Q: The target is a cyclophilin TM1367-like domain-containing protein from Chloroflexota.

Target sequence: MSDKKIVIQTGDITLNAILFDTSTANKIFNQLPITSLGNRWGDEIYFSIDISDELKDESTDLFNVGDLAFWPPGNAFCIFWGPTPASEKDEIRAASPANLIGQIIDNPLELSSISSGEEIIIKVSE

Starting minibinder: QRRLAERVVEADLSEMLSELGLFDENDLPPLLAVIDAYEKRMDEPGAREKAKRRVLRIANNSQGLTDAQRAALDTALDNIFDKVRALQ

A model of the two together, with the target as the first chain:
Amino acid sequence: MSDKKIVIQTGDITLNAILFDTSTANKIFNQLPITSLGNRWGDEIYFSIDISDELKDESTDLFNVGDLAFWPPGNAFCIFWGPTPASEKDEIRAASPANLIGQIIDNPLELSSISSGEEIIIKVSE
Amino acid sequence: QRRLAERVVEADLSEMLSELGLFDENDLPPLLAVIDAYEKRMDEPGAREKAKRRVLRIANNSQGLTDAQRAALDTALDNIFDKVRALQ
């Protein structure tokens, strides 16, 4: 398995994560570093990136804490750590299906205070 | 043709939410994605009801809905989904 290590930075928060060996994740990795402005949506932050891709057969709208996904409708990198406005109860649900691309290694709940408009940087881990 | 339909739906949704006092710019991309998913699956049984339930859930979880807002949104969504079907 050829997982690729990345760092997610926003404000004073730095989180180690991995991108999986999927075609979508590899496209994103090859475009790092990426800087964008976050859009907070419940316990999710997402931001557009200059990559397009289509939903893959294994795409889903149900995720786990710390999952990273690519959401084709917005060409968006998504970071989940809890329920969204689309969720029932405790589940973590996207508005529509997305491609799972990775996972945060550190504690994703550190993102709980992030606001829309904050800058998010994704870069290769040294 | 598809790009024109997307612009019309976005404008109608934005206007409808504003008229109901429910506009939230952070909800707009997610809500448009629900409508887009409906468009792609509209011939499946229960597709409209599933899409309406998702939109109502998002709006209620984001802002809370009065009974009057819920009823108005439900009716307005039928108009939007009718337009989506007509533009196919």

A: All structures and effects on binding here are computed by a model, not measured.

Q: What does P29→Q do, in the binder's second helix?

A: P29 only grazes the target's Y46 and W71. The change is predicted to improve binding, so this variant becomes the current lead. Q29 hydrogen-bonds to Y46 and rests against W71, probably because glutamine has the reach and polar tip that proline lacks.

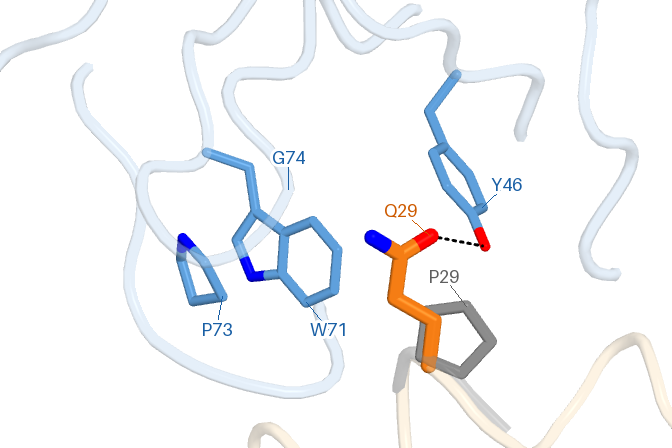
P29→Q beside target Y46 and W71, with the old side chain gray, the new one orange and target residues blue. The close-ups each come from a single predicted structure, whose polar contacts are dashed; the text goes by what most predictions agree on, which may be fewer bonds.

Q: And P30→Q next door?

A: P30 lies against the target's W41. This variant scores below the current lead and is dropped. Q30 touches target W41, W71 and A95, while binder N26 gains hydrogen bonds to target Y46 and the R40 backbone. These added contacts don't explain the decline.

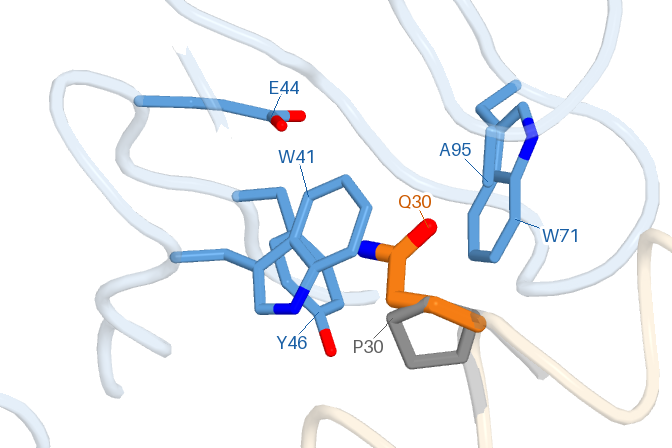
P30→Q with target W41, Y46, W71 and A95.

Q: What about D27→Y, P30→A and R54→K together?

A: D27 hydrogen-bonds to target W41, which P30 also touches. R54, in the third helix, forms a salt bridge with target D61 and hydrogen-bonds to the backbone of A94 and A95, near the like-charged R93. The variant is expected to be a far weaker binder. It has no reliable modelled placement, and no single change can be blamed.

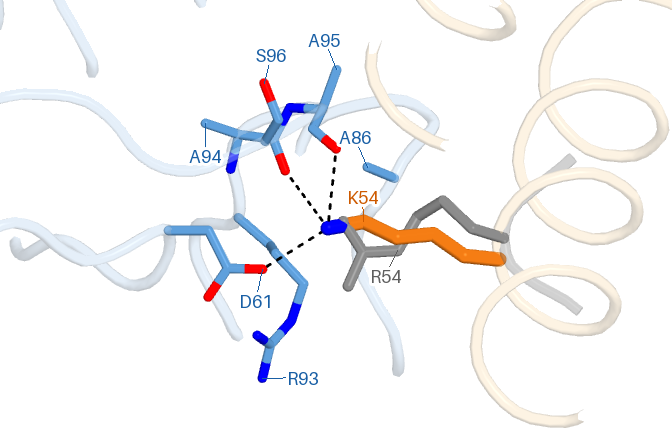
R54→K with target D61, R93, A94 and A95.

Q: How do N26→Q, P30→H and L32→I fare?

A: All are in the second helix. N26 only brushes target R40, W41, Y46 and S116, P30 touches W41, and L32 has no lasting contact. The modelled interaction gets stronger, and all three join Q29 in the current lead.

Q26 lies against W41 and hydrogen-bonds to Y46 and the R40 backbone. H30 nestles among target W41, Y46, W71 and A95, while I32 stays off the interface. Hydrogen bonds from binder D27 to W41 and binder N61 to the target's S87 backbone disappear. A longer amide and a flat ring plausibly suit this aromatic patch, though this variant cannot apportion the credit.

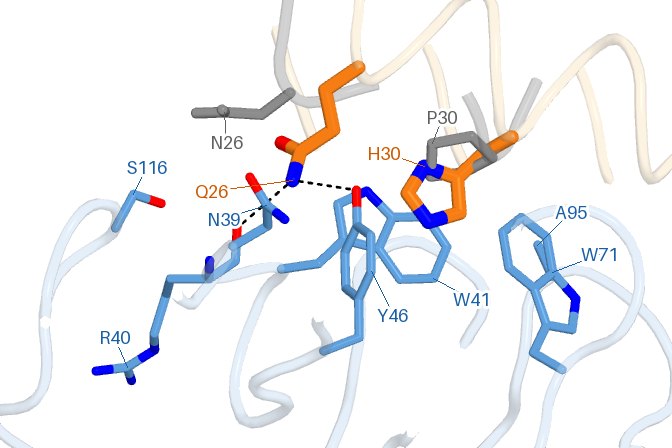
P30→H and N26→Q with target R40, W41, Y46 and W71.

Q: What happens with R54→L?

A: In the current lead, R54 pairs with target D61, lies along R93 and hydrogen-bonds to the A95 backbone. Leucine is predicted to impair binding and is not kept. It touches only target A86, and binder R57 now sits close to the like-charged R93. Losing the salt bridge and hydrogen bond probably outweighs removing R54's own charge repulsion.

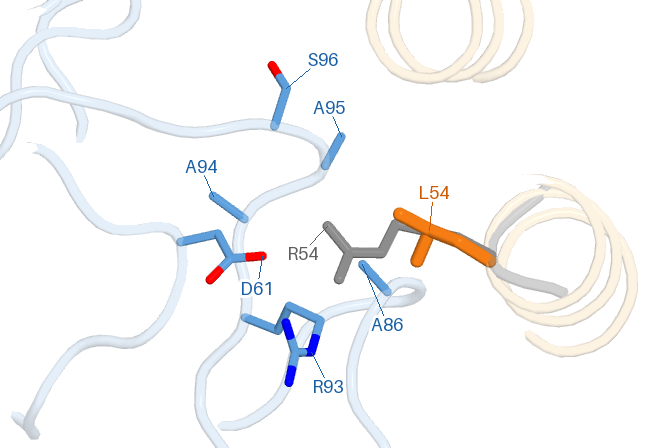
R54→L with target D61, A86, R93 and A95.

Q: And H30→L?

A: H30 contacts target W41, Y46, W71 and A95. With leucine, the variant scores far below the current lead. L30 keeps the other contacts but misses Y46, and binder Q29 loses its hydrogen bond to that tyrosine. Hydrophobic bulk alone seems a poor substitute for histidine's flat, polar ring.

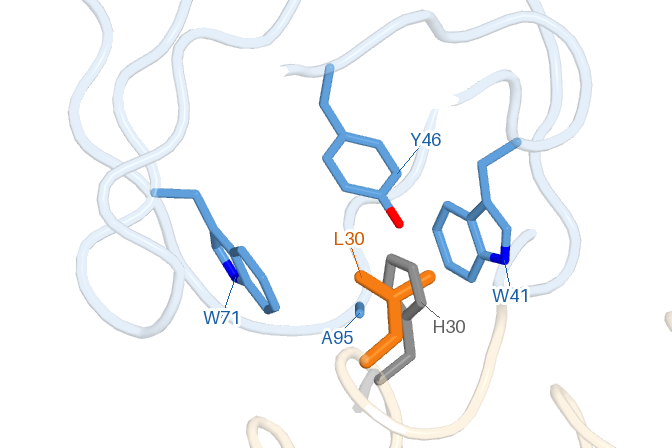
H30→L with target W41, Y46, W71 and A95.

Q: What does Q26→L do?

A: Q26 touches target W41 and hydrogen-bonds to Y46 and the R40 backbone. The modelled interaction gets weaker. L26 makes no persistent contact, and binder Q29 again loses its bond to Y46. Leucine's side chain cannot hydrogen-bond, which likely leaves nothing holding this position to the target.

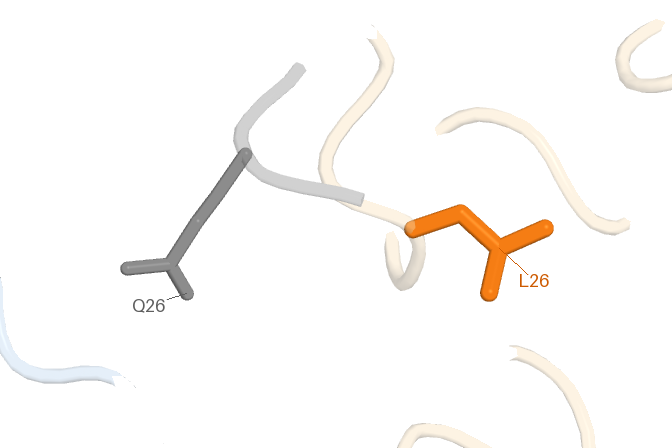
Q26→L, with the old binder overlaid on the new pose.

Q: How about the binder changes A33→R, R41→E and N61→D?

A: In the second helix, A33 sits against target W71 and P73, and R41 has no regular contact. N61, in the third, touches target P85 and hydrogen-bonds to its backbone. The combination is predicted to impair binding severely, and its position on the target is uncertain. Arginine might crowd the alanine's site, and aspartate lacks asparagine's hydrogen-bond donor, but neither effect is isolated.

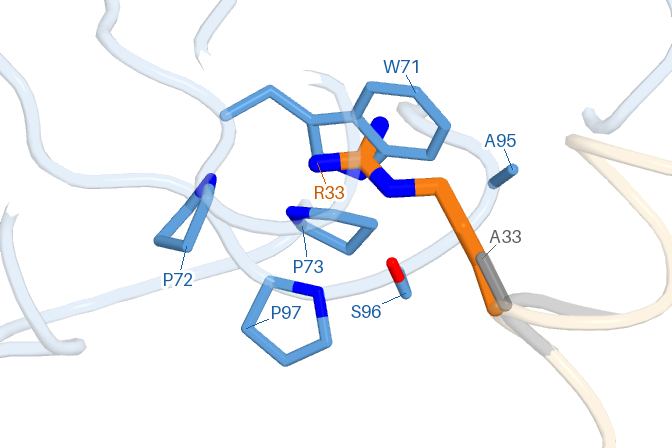
A33→R near target W71 and P73, with the variant overlaid on the earlier design's pose.

Q: And R54→K, I58→E and N61→F, all in the binder's third helix?

A: R54 pairs with target D61, I58 fits against target W41, P85, A86 and A95, and N61 bonds to the P85 backbone. A much weaker binder is expected, with no dependable model of the complex. Putting a charge into I58's nonpolar surroundings could be costly, though the other changes may contribute.

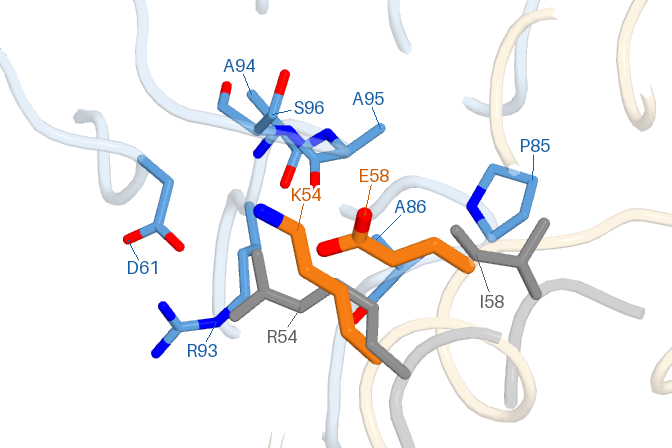
R54→K and I58→E near target D61, P85, A86 and A95, with the variant overlaid on the earlier design's pose.

Q: What comes of Q29→Y, R54→L and R57→N?

A: Q29 bonds to target Y46 and touches W71, and R54 pairs with target D61. R57, in the third helix, lies against target A86 and forms a salt bridge with E88. This variant scores below the current lead.

Y29 touches both aromatics without the hydrogen bond, L54 rests on target R93, and N57 hydrogen-bonds to E88. Binder K50 picks up a salt bridge to D61, and binder D27 bonds to W41 again, apparently without making up the losses. R54→L is unfavorable alone, so the effects of the other changes remain unclear.

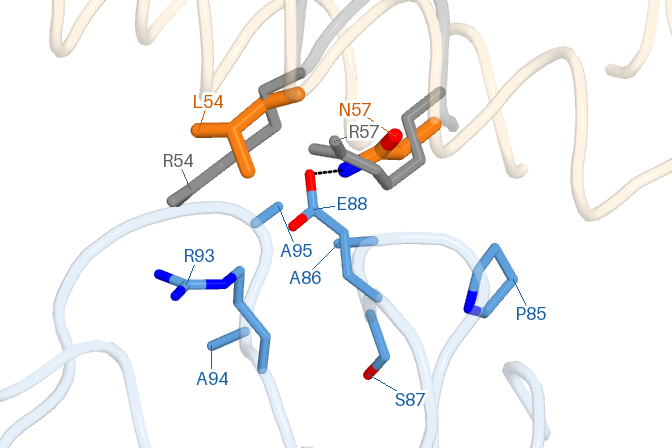
R57→N and R54→L with target A86, E88 and R93.

Q: What if H30→P restores the starting residue?

A: H30 spans target W41, Y46, W71 and A95. The reversal is predicted to impair binding. P30 reaches only W41, and binder Q26 loses its contacts, although the earlier hydrogen bonds of binder D27 and N61 return. This isolates a contribution from histidine, which may also help seat Q26.

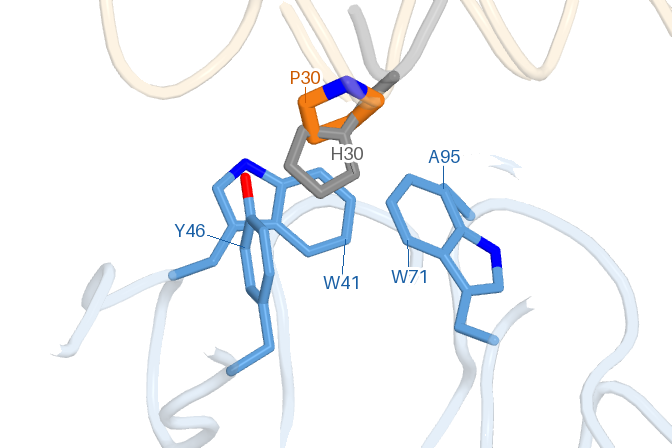
H30→P with target W41, Y46, W71 and A95.

Q: And R54→W?

A: R54 makes its polar contacts with target D61 and the A95 backbone. With tryptophan, the modelled interaction gets much weaker. W54 presses against D61, R93 and A95, but makes neither the salt bridge nor the hydrogen bond. As with leucine, nonpolar contact seems unable to replace them, and the bulky ring may fit poorly too.

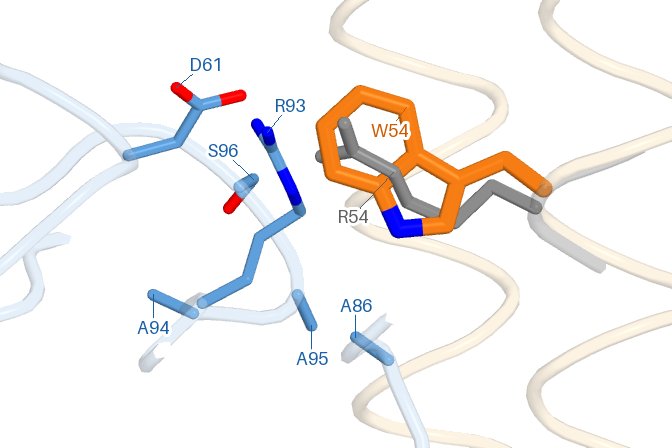
R54→W with target D61, R93 and A95.

Q: How do Q29→L, A33→V and I58→M fare?

A: Q29 bonds to target Y46, A33 meets target W71 and P73, and I58 lies against target W41, P85, A86 and A95. The variant falls far below the current lead in the predictions and cannot be placed reliably. Leucine gives up a hydrogen-bonding group and the others alter nonpolar shapes, but the cause is unresolved.

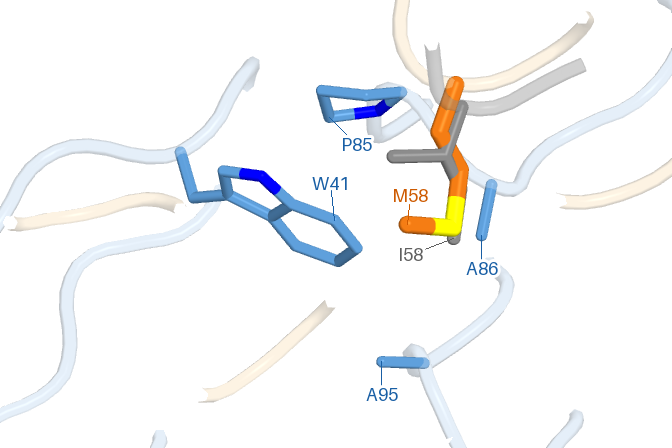
I58→M with target W41, P85, A86 and A95.

Q: What does A33→T do?

A: A33 tucks its methyl against target W71 and P73. Threonine is expected to make a far weaker binder. It keeps those contacts and adds a hydrogen bond to target S96, and binder D27 bonds to W41, but binder Q29 loses both Y46 and W71. The branched side chain probably needs more room than this site offers, which would also fit the variants carrying arginine or valine here.

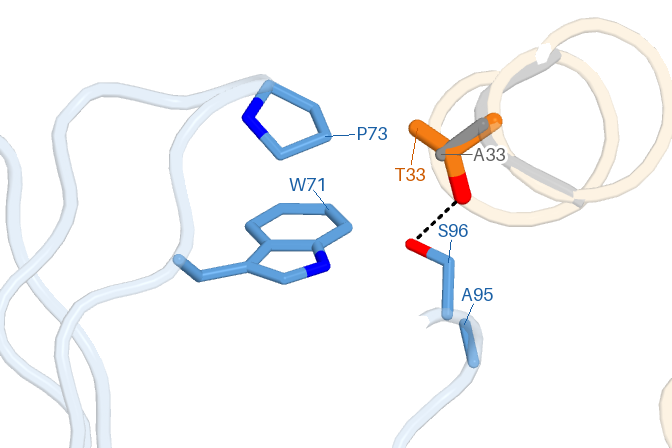
A33→T with target W71, P73 and S96.

Q: And H30→V?

A: Valine replaces the ring lying among target W41, Y46, W71 and A95. The change is predicted to impair binding sharply. V30 touches only W41, and binder Q29 comes away from Y46 and W71, though binder N61 regains its bond to the target's S87 backbone. Valine is likely too short for the site, and its branching may disturb the neighboring contacts.

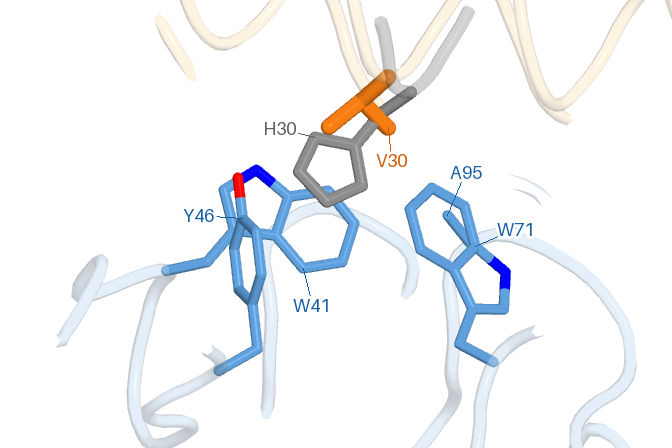
H30→V with target W41, Y46, W71 and A95.

Q: What about Q26→K?

A: Q26 links the target's R40 backbone, W41 and Y46. The variant scores below the current lead. K26 touches target N39 instead, and binder Q29 loses its bond to Y46. Together with the leucine result, this suggests the site favors an amide, which can both donate and accept hydrogen bonds.

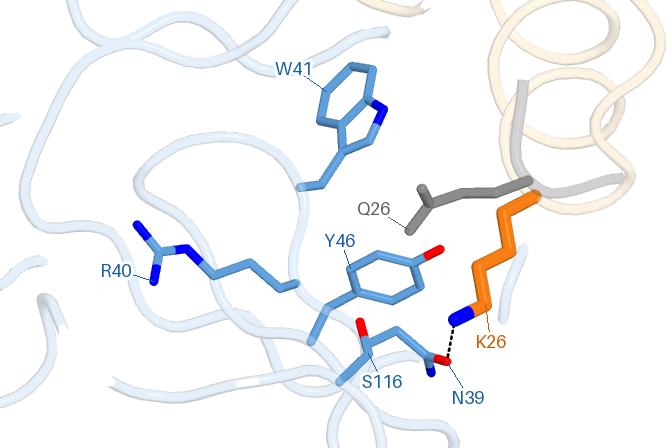
Q26→K with target N39, R40, W41 and Y46.

Q: Which design comes out best overall?

A: It is the one carrying N26→Q, P29→Q, P30→H and L32→I. It is expected to be a far stronger binder than the start, and its interface is modelled with confidence.

Final sequence: QRRLAERVVEADLSEMLSELGLFDEQDLQHLIAVIDAYEKRMDEPGAREKAKRRVLRIANNSQGLTDAQRAALDTALDNIFDKVRALQ

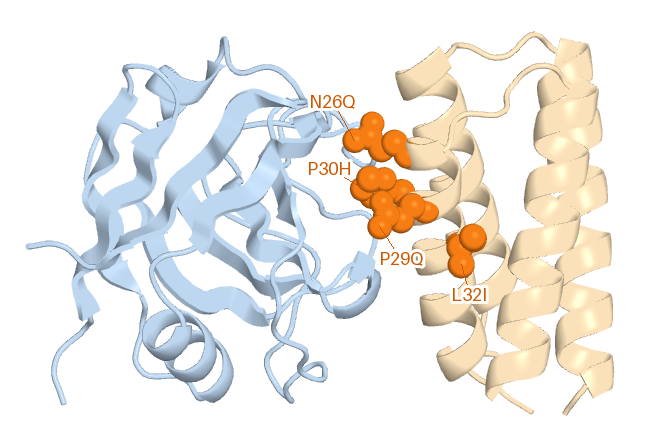
The whole final complex, with the target pale blue, the binder pale orange and side chains that differ from the start as orange spheres.

Q: What does this target want from a binder?

A: The predictions favor a second helix fitted to the target's aromatic strand residues W41, Y46 and W71. That means histidine's ring at binder position 30, glutamines at 26 and 29 hydrogen-bonding to Y46, and a small alanine at 33. V34 adds contact with target A95, and I32 has no evident role.

The binder's third helix meets mainly loops, where the predictions favor arginine at 54 for target D61 and the A95 backbone. R57 pairs with target E88, I58 supplies nonpolar contact and N61 bonds to the target's P85 backbone, though none of these is tested alone.

The predictions argue against leucine or lysine at 26, aliphatic side chains or glutamine at 30, extra bulk at 33 and nonpolar residues at 54. They also suggest that a new contact is worth little if it costs the hydrogen bonds around target Y46.